Researcher: The target is a bacterial dinitrogenase iron-molybdenum cofactor biosynthesis domain-containing protein, with this sequence: MKIAVSSSGETIDHPVDIRFGRAPYFIIVDGDEVEVIKNENIHGAGGVGITTAQMIAEKNVEVVISGNFGPKAFNVLSSAGIKMYSTSGETVSEALESFKKGELKQIDDIYKAPRRFGKGMRGL

The starting design is a 93-residue minibinder: PSLFEIAEKYLKEMLKAKSLKEIKAIFLKMAKALKKKAPKADKKTIKRIYKKAKKAKTKEELAEELSEVYAFFRDDEKLRKLFWEVFKKILSQ

The predicted pose of the binder on its target:
Amino acid sequence: MKIAVSSSGETIDHPVDIRFGRAPYFIIVDGDEVEVIKNENIHGAGGVGITTAQMIAEKNVEVVISGNFGPKAFNVLSSAGIKMYSTSGETVSEALESFKKGELKQIDDIYKAPRRFGKGMRGL
Amino acid sequence: PSLFEIAEKYLKEMLKAKSLKEIKAIFLKMAKALKKKAPKADKKTIKRIYKKAKKAKTKEELAEELSEVYAFFRDDEKLRKLFWEVFKKILSQ
């Protein structure tokens, strides 16, 4: 299972960065293999959540662990079939362990009201 | 045609497009067709998506508006896959 975690630093001992789109690093774990990605998208003026989400989805991860997903990043990751989990106050290694134990909350809807035809946009 | 059939048709056309300009033109046709068919409660949101997409100058701006359309269709597995292919295509431009 290939898992991406938003990270404040280059190692699994660094804290999870709770802002998905602007995390300075992502740590991708695939079994015993670890890849560290510097997030160059944080230097952009706009679209950072979209571009970060595309970058991560192109790594063919199955799961992303972070804290906060913006709606546009959520929609890109969701369209790619990626499952999203939230954590706070943990290191990358701790978040991975909590995920393995089934202790992390899955994020499956970030809209305050469901956006489906016929139900209206409740953020009205 | 149903809202599903409208989206499927235009998403497939976007996948065949050869430039960001063509993708944008097809996106605008899709938004207009969806607006015409959509329930009254949703037409204002779709009109706003259309206007923002028309003003879009970058692939990121257009992808943002595609994500707003995708939100209406998130529960449909076939359309989810099409939206992802179109996201990849837009953002590779």

Where do they meet?

Modeller: The binder's fourth and fifth helices lie against a helical face of the target that includes Ile50, Ala57, Val76 and Ser79. Other binder residues surround a target loop carrying Arg115, Arg116 and Phe117. Every structure and every change in binding here is computed, not measured.

Researcher: Is the binder with Phe87→Val better, worse or the same?

Modeller: Predicted to be far worse. Phe87, in helix 5, rests against the target's Val76 and Ser79, and with valine the complex can't be placed reliably. Valine is also hydrophobic, but probably too short to fill that space. The starting design remains the current lead.

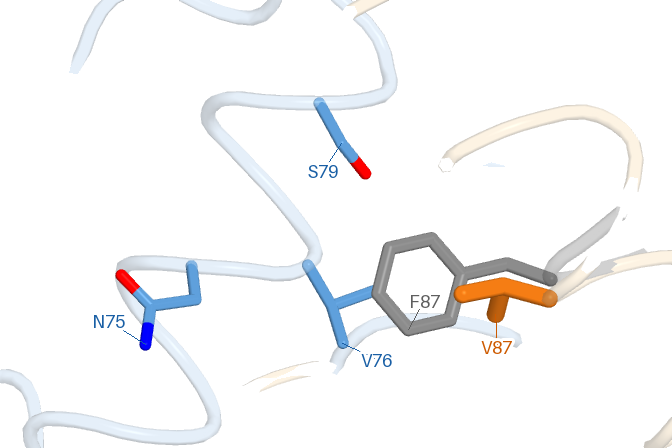
Phe87→Val near the target's Val76 and Ser79, with the old side chain gray, the new one orange and target residues blue, as in all close-ups. The close-ups each come from a single predicted structure, whose polar contacts are dashed; a bond that most other predictions lack is treated as absent in the text.

Researcher: What's the verdict on Leu3→Met with Ala63→Val?

Modeller: Strongly unfavourable in the prediction. Leu3, in helix 1, touches the target's Phe117, and Ala63, in helix 4, touches its Ile50. The variant has no dependable binding position. Branched valine might crowd Ile50, but either mutation could be responsible.

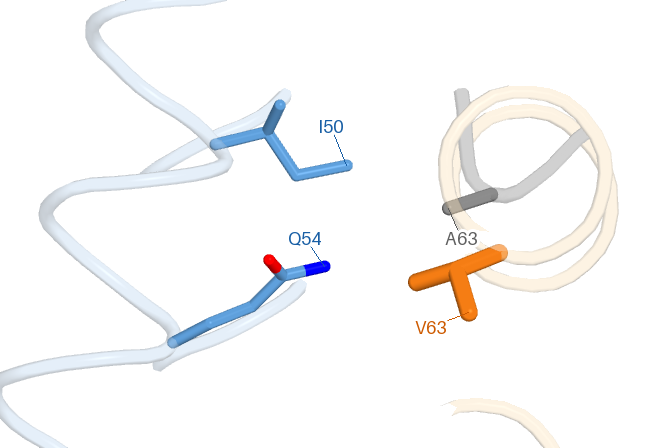
Ala63→Val beside the target's Ile50 and Gln54.

Researcher: Does Arg80→Ala improve the fit?

Modeller: No, predicted binding worsens sharply. Arg80, in helix 5, lies against the target's Ser79 and hydrogen-bonds to its backbone. Alanine has neither the reach nor a side-chain donor, which may be why the modelled arrangement becomes uncertain.

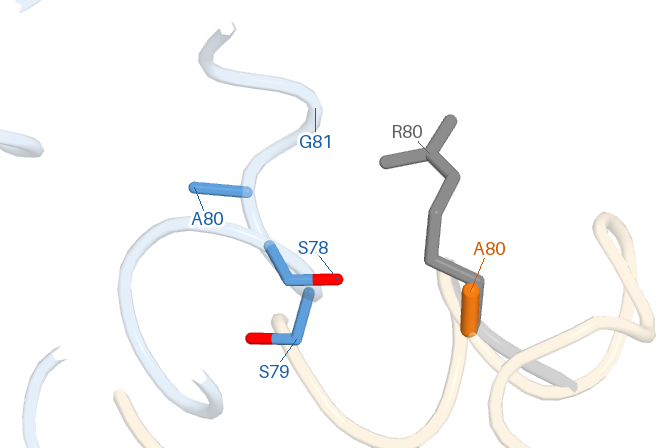
Arg80→Ala, overlaid on the earlier design's pose, near the target's Ser79 and Gly81.

Researcher: Is Ala63→Arg an improvement?

Modeller: No, it's a large predicted setback, with no convincing complex. A long, charged side chain replaces a methyl group next to the target's hydrophobic Ile50. Both variants with a larger residue here fare badly, which suggests little room, though only this one isolates the position.

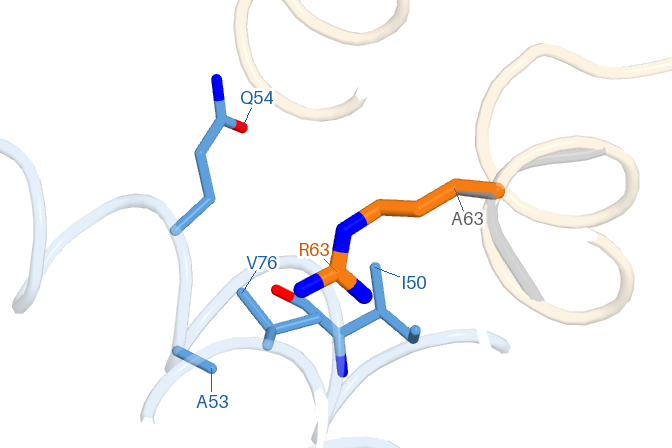
Ala63→Arg, overlaid on the earlier design's pose, near the target's Ile50 and Val76.

Researcher: How does Arg74→Leu with Trp84→Met compare?

Modeller: Expected to be much worse. Arg74, in the loop after helix 4, contacts the target's Phe74. Trp84, in helix 5, covers its Ala57, Ser79 and Ala80. Flexible methionine may cover those small residues less well than a flat ring, but the variant's placement is unreliable and the two effects can't be separated.

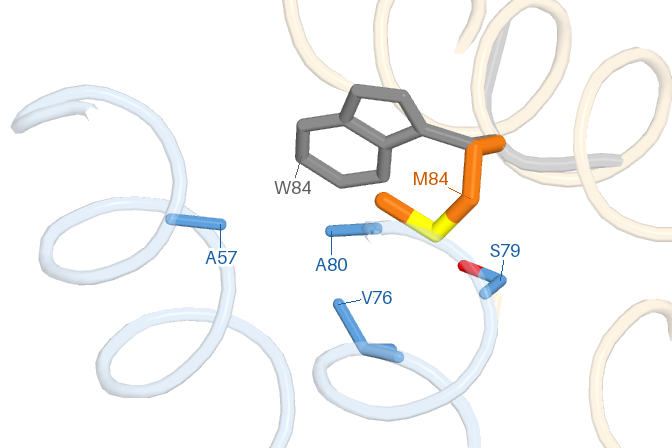
Trp84→Met, overlaid on the earlier design's pose, near the target's Ala57, Ser79 and Ala80.

Researcher: And the verdict on Pro39→Tyr with Ser67→His?

Modeller: Very unfavourable, with no clear binding mode predicted. Pro39 is a loop residue against the target's Phe117 and Gly118, while Ser67, in helix 4, makes a backbone hydrogen bond with its Asn75. Both replacements add bulk, and losing proline may loosen the loop, but neither can be singled out.

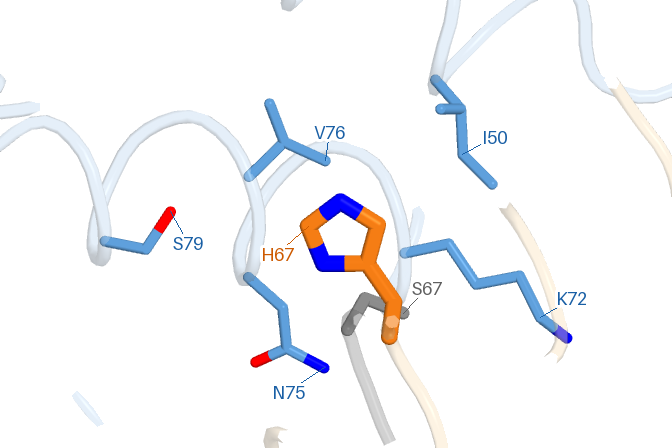
Ser67→His near the target's Lys72, Asn75 and Val76.

Researcher: Does Arg74→Tyr make a better match?

Modeller: No, modelled binding weakens. Arginine lies along the target's Phe74, whereas tyrosine meets its Pro114 instead. The rigid ring apparently finds a less useful contact than the flexible chain does. The starting design is still the current lead.

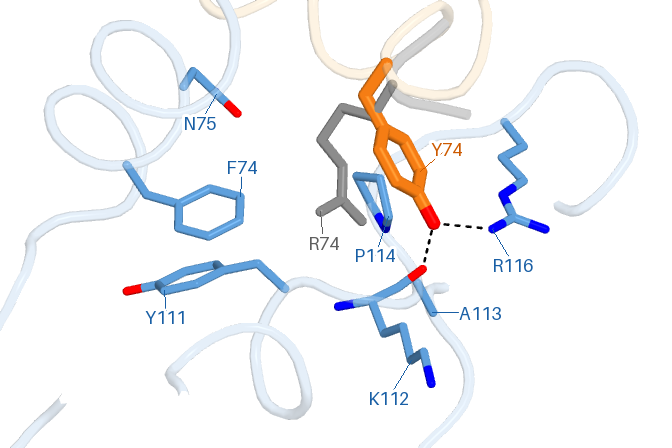
Arg74→Tyr near the target's Phe74 and Pro114.

Researcher: Does Trp84→Tyr improve on it?

Modeller: Yes, it's a predicted improvement, and it becomes the current lead. Tyrosine covers the same target residues as tryptophan: Ala57, Ser79 and Ala80. The smaller ring may sit more comfortably there, though the contacts alone don't explain the gain.

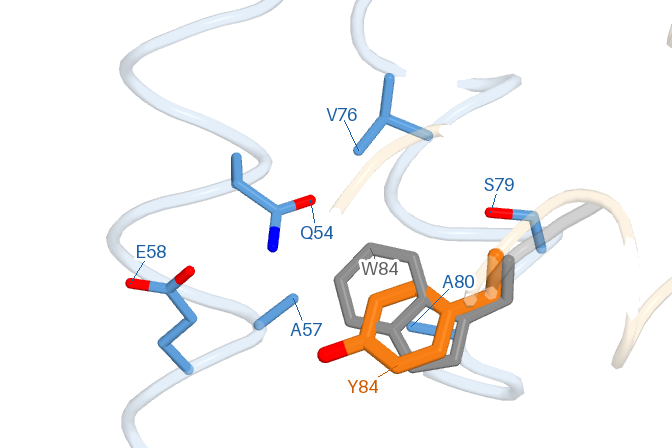
Trp84→Tyr against the target's Ala57, Ser79 and Ala80.

Researcher: Is Lys88→Gln with Leu91→Glu better, worse or the same?

Modeller: Far worse by prediction, and the binder's position is left in doubt. Both are in helix 5, where Lys88 grazes the target's Gln54 and Glu58, and Leu91 leans on its Ile50 and Gln54. The pair removes a positive charge and puts a negative one beside a hydrophobic residue, and either could hurt.

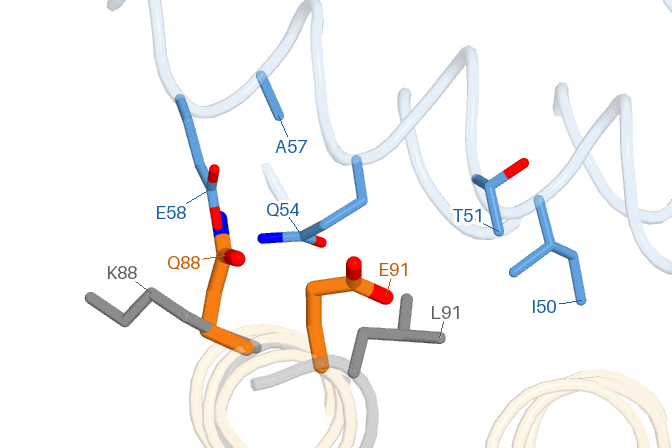
Lys88→Gln and Leu91→Glu, overlaid on the earlier design's pose, near the target's Ile50, Gln54 and Glu58.

Researcher: What about Lys88→Gln alone?

Modeller: Strongly unfavourable, again as predicted binding. Glutamine brushes the target's Gln54 and Glu58 just as lysine does, so the contacts give no explanation. Lysine's charge may attract Glu58 from a distance. This mutation is costly enough by itself that the previous step says little about the binder's Leu91.

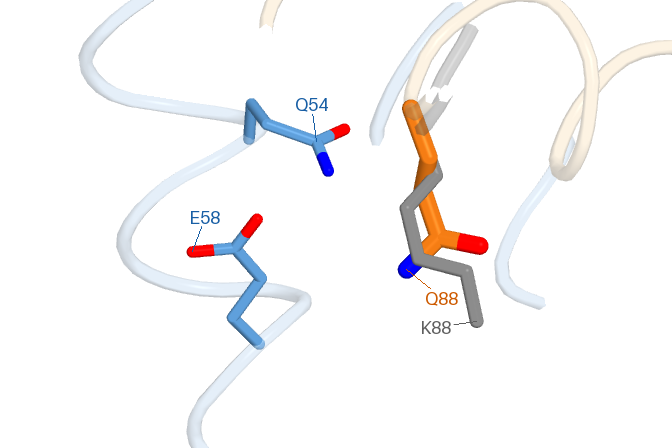
Lys88→Gln near the target's Gln54 and Glu58.

Researcher: Does Asp42→Phe with Arg74→Gln improve complementarity?

Modeller: Yes, predicted binding improves, and both mutations join the current lead. In helix 3, Asp42 touches the target's Phe117 and hydrogen-bonds to its Gly118 backbone. Phenylalanine gives up that bond but nestles against Arg115, Phe117 and Met121, a plausible home for a nonpolar ring.

In this lead, Arg74 contacts the target's Phe74 and Pro114 and hydrogen-bonds to its Asn75. Glutamine instead lies against the target's Arg116 and hydrogen-bonds to it, while removing a positive charge near that basic loop.

Elsewhere, the binder's Leu3 and Lys37 pick up the target's Leu124, and its Phe4 reaches Phe117 as its Pro39 loses that contact. The credit belongs to the pair.

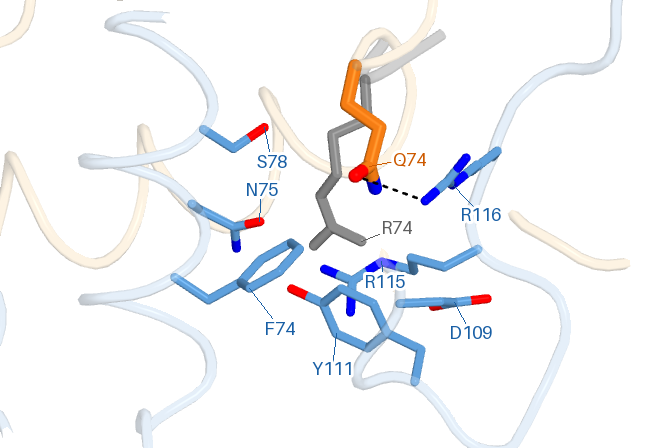
Arg74→Gln near the target's Phe74, Asn75 and Arg116.

Researcher: Is Arg80→Gln an improvement over that?

Modeller: No, the prediction is a big step backward, without a trustworthy complex. Arginine touches the target's Ser79 and Gly81 and bonds to the Ser79 backbone. Glutamine can donate hydrogen bonds too, but it is shorter and neutral, so polarity alone seems insufficient.

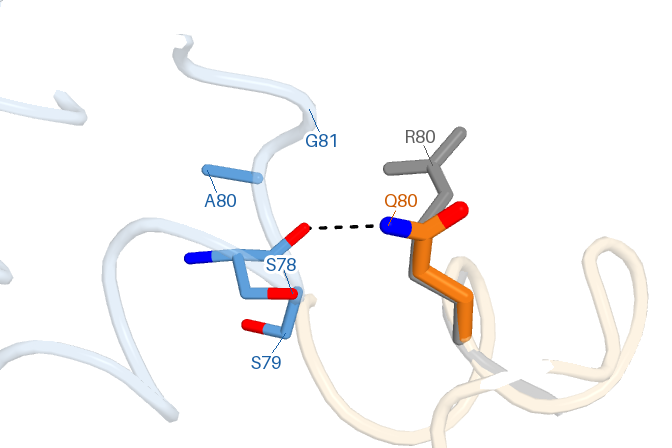
Arg80→Gln near the target's Ser79 and Gly81.

Researcher: Where does Ser2→Asn leave things?

Modeller: About the same in predicted binding, so it isn't kept. Ser2, at the binder's N-terminal tip, only skims the target's Arg122, Gly123 and Leu124. Asparagine contacts Arg122 and hydrogen-bonds to its backbone, and the binder's Phe4 gains the target's Met121. Contacts between chain ends may be too mobile to add much.

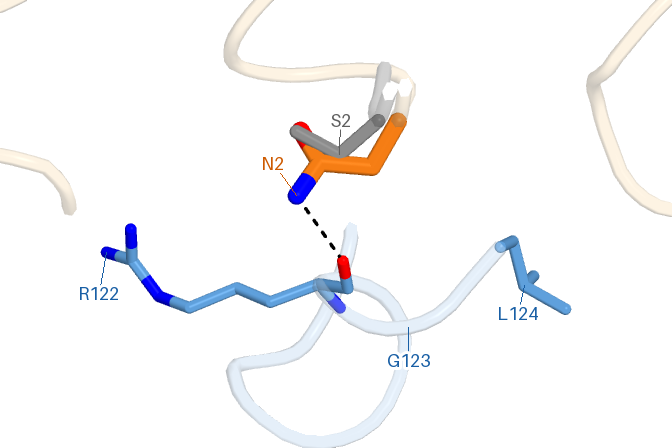
Ser2→Asn near the target's Arg122, Gly123 and Leu124.

Researcher: What's the verdict on Phe42→Tyr?

Modeller: Neutral, with modelled binding essentially unchanged. Tyrosine keeps the contacts with the target's Arg115, Phe117 and Met121 and adds a hydrogen bond to its Arg116 backbone. That bond may only repay the cost of taking the hydroxyl out of water. Phenylalanine stays.

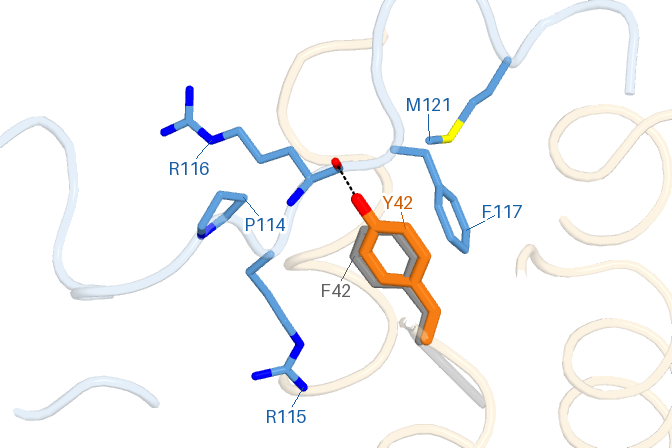
Phe42→Tyr among the target's Arg115, Arg116, Phe117 and Met121.

Researcher: Does Glu60→Val improve the interface?

Modeller: Yes, binding is expected to improve, making this the current lead. Glu60, in helix 4, touches the target's Gly47 and Thr51, and valine touches only Gly47. Neither target residue offers glutamate a countercharge, so a compact nonpolar group probably costs less to bury, despite making fewer contacts.

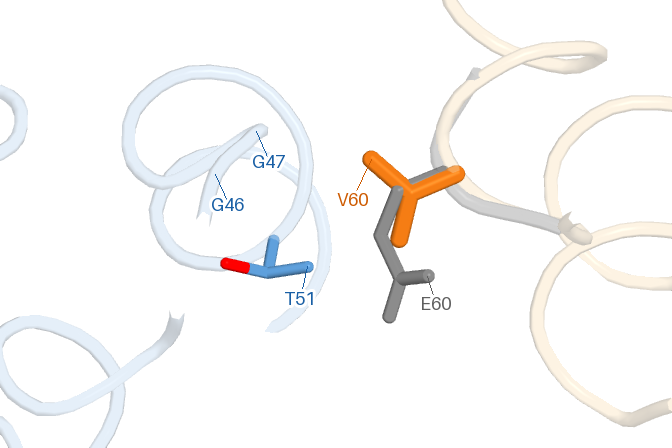
Glu60→Val near the target's Gly47 and Thr51.

Researcher: Is Ala38→Leu an improvement?

Modeller: No, it's a predicted step backward. Both residues contact the target's Phe117 from a binder loop, but with leucine the surroundings shift. The binder's Lys37 loses the target's Leu124, and its Arg48 comes near the like-charged Arg115. Its Phe72 trades side-chain contact with Arg115 for a backbone hydrogen bond, and its Phe42 gains the target's Pro114. The extra bulk seems to nudge the target loop into a poorer fit.

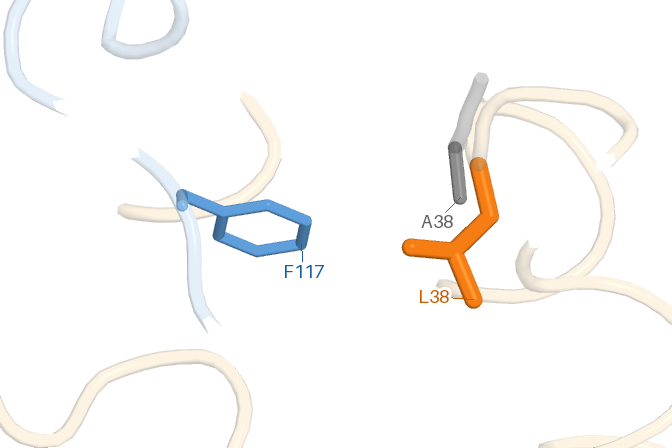
Ala38→Leu beside the target's Phe117.

Researcher: On the current lead, is Ser2→Asn better, worse or the same?

Modeller: Much the same, by prediction. Here serine already hydrogen-bonds to the backbone of the target's Arg122. Asparagine keeps that bond and adds some contact with the same residue, apparently to little effect, so serine stays.

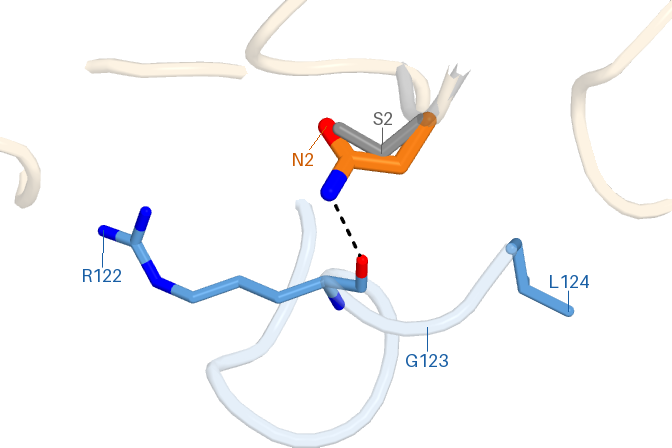
Ser2→Asn beside the target's Arg122, Gly123 and Leu124.

Researcher: What's the verdict on Lys88→Glu?

Modeller: Heavily unfavourable in predicted binding, with no settled placement. Lysine now just grazes the target's Gln54, but glutamate would bring negative charge to the neighbourhood of its Glu58. Together with the glutamine result, this suggests that the positive charge matters more than direct contact.

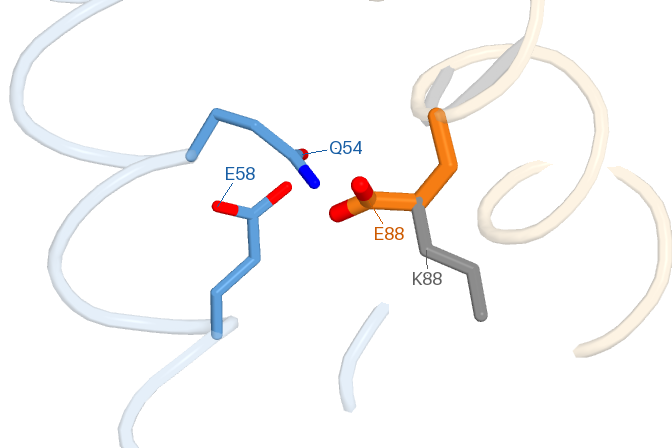
Lys88→Glu, overlaid on the earlier design's pose, near the target's Gln54 and Glu58.

Researcher: Does Arg80→Met improve the fit?

Modeller: No, computed binding is far weaker. Methionine still touches the target's Ser79 but loses the backbone hydrogen bond and the Gly81 contact, and the binder's Leu91 comes off the target's Ile50. Alanine, glutamine and methionine all fall short, which suggests that the end of this target helix needs a long, charged hydrogen-bond donor.

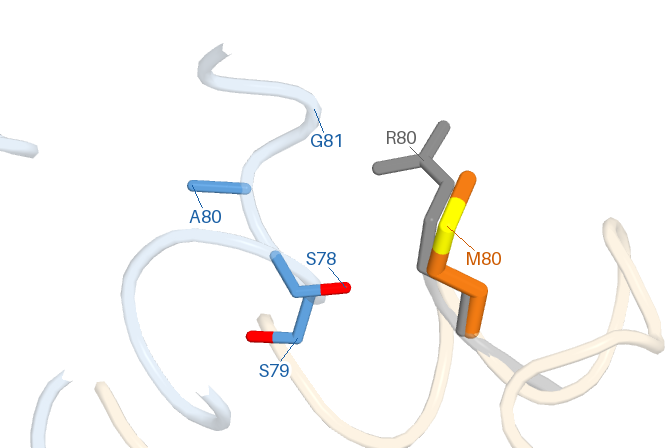
Arg80→Met near the target's Ser79 and Gly81.

Researcher: Which design comes out best overall?

Modeller: The one carrying Trp84→Tyr, Asp42→Phe, Arg74→Gln and Glu60→Val. It is predicted to bind far better than the start, with a confidently modelled interface. Its sequence is: PSLFEIAEKYLKEMLKAKSLKEIKAIFLKMAKALKKKAPKAFKKTIKRIYKKAKKAKTKVELAEELSEVYAFFQDDEKLRKLFYEVFKKILSQ

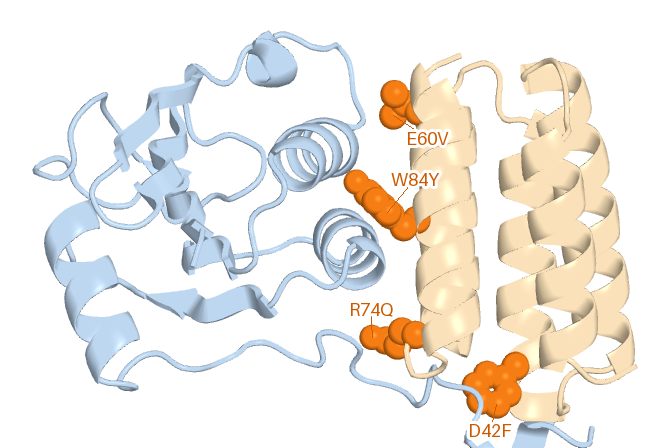
The whole final complex, with the target pale blue, the binder pale orange and side chains that differ from the start as orange spheres.

Researcher: So what does this target want from a binder?

Modeller: On the helical face, the predictions favour Arg80 bonding to the target's Ser79 backbone, Phe87 against its Val76, Tyr84 over its Ala57 and Ala80, and a positive Lys88 near its Glu58. They favour a small residue at binder position 63 and valine over glutamate at 60.

At the target's Arg115–Met121 stretch, they favour an aromatic ring at binder position 42 together with glutamine at 74, and alanine at 38. The binder's Glu68 and Asp75 form salt bridges with the target's Arg115 and Arg116, and its Glu64 with Lys72, although no step tests these.

They disfavour shrinking the binder's Phe87, removing the charge at 80 or 88, adding bulk at 38 or 63, and tyrosine at 74. Extra hydrogen bonds from positions 2 and 42 bring no clear predicted gain.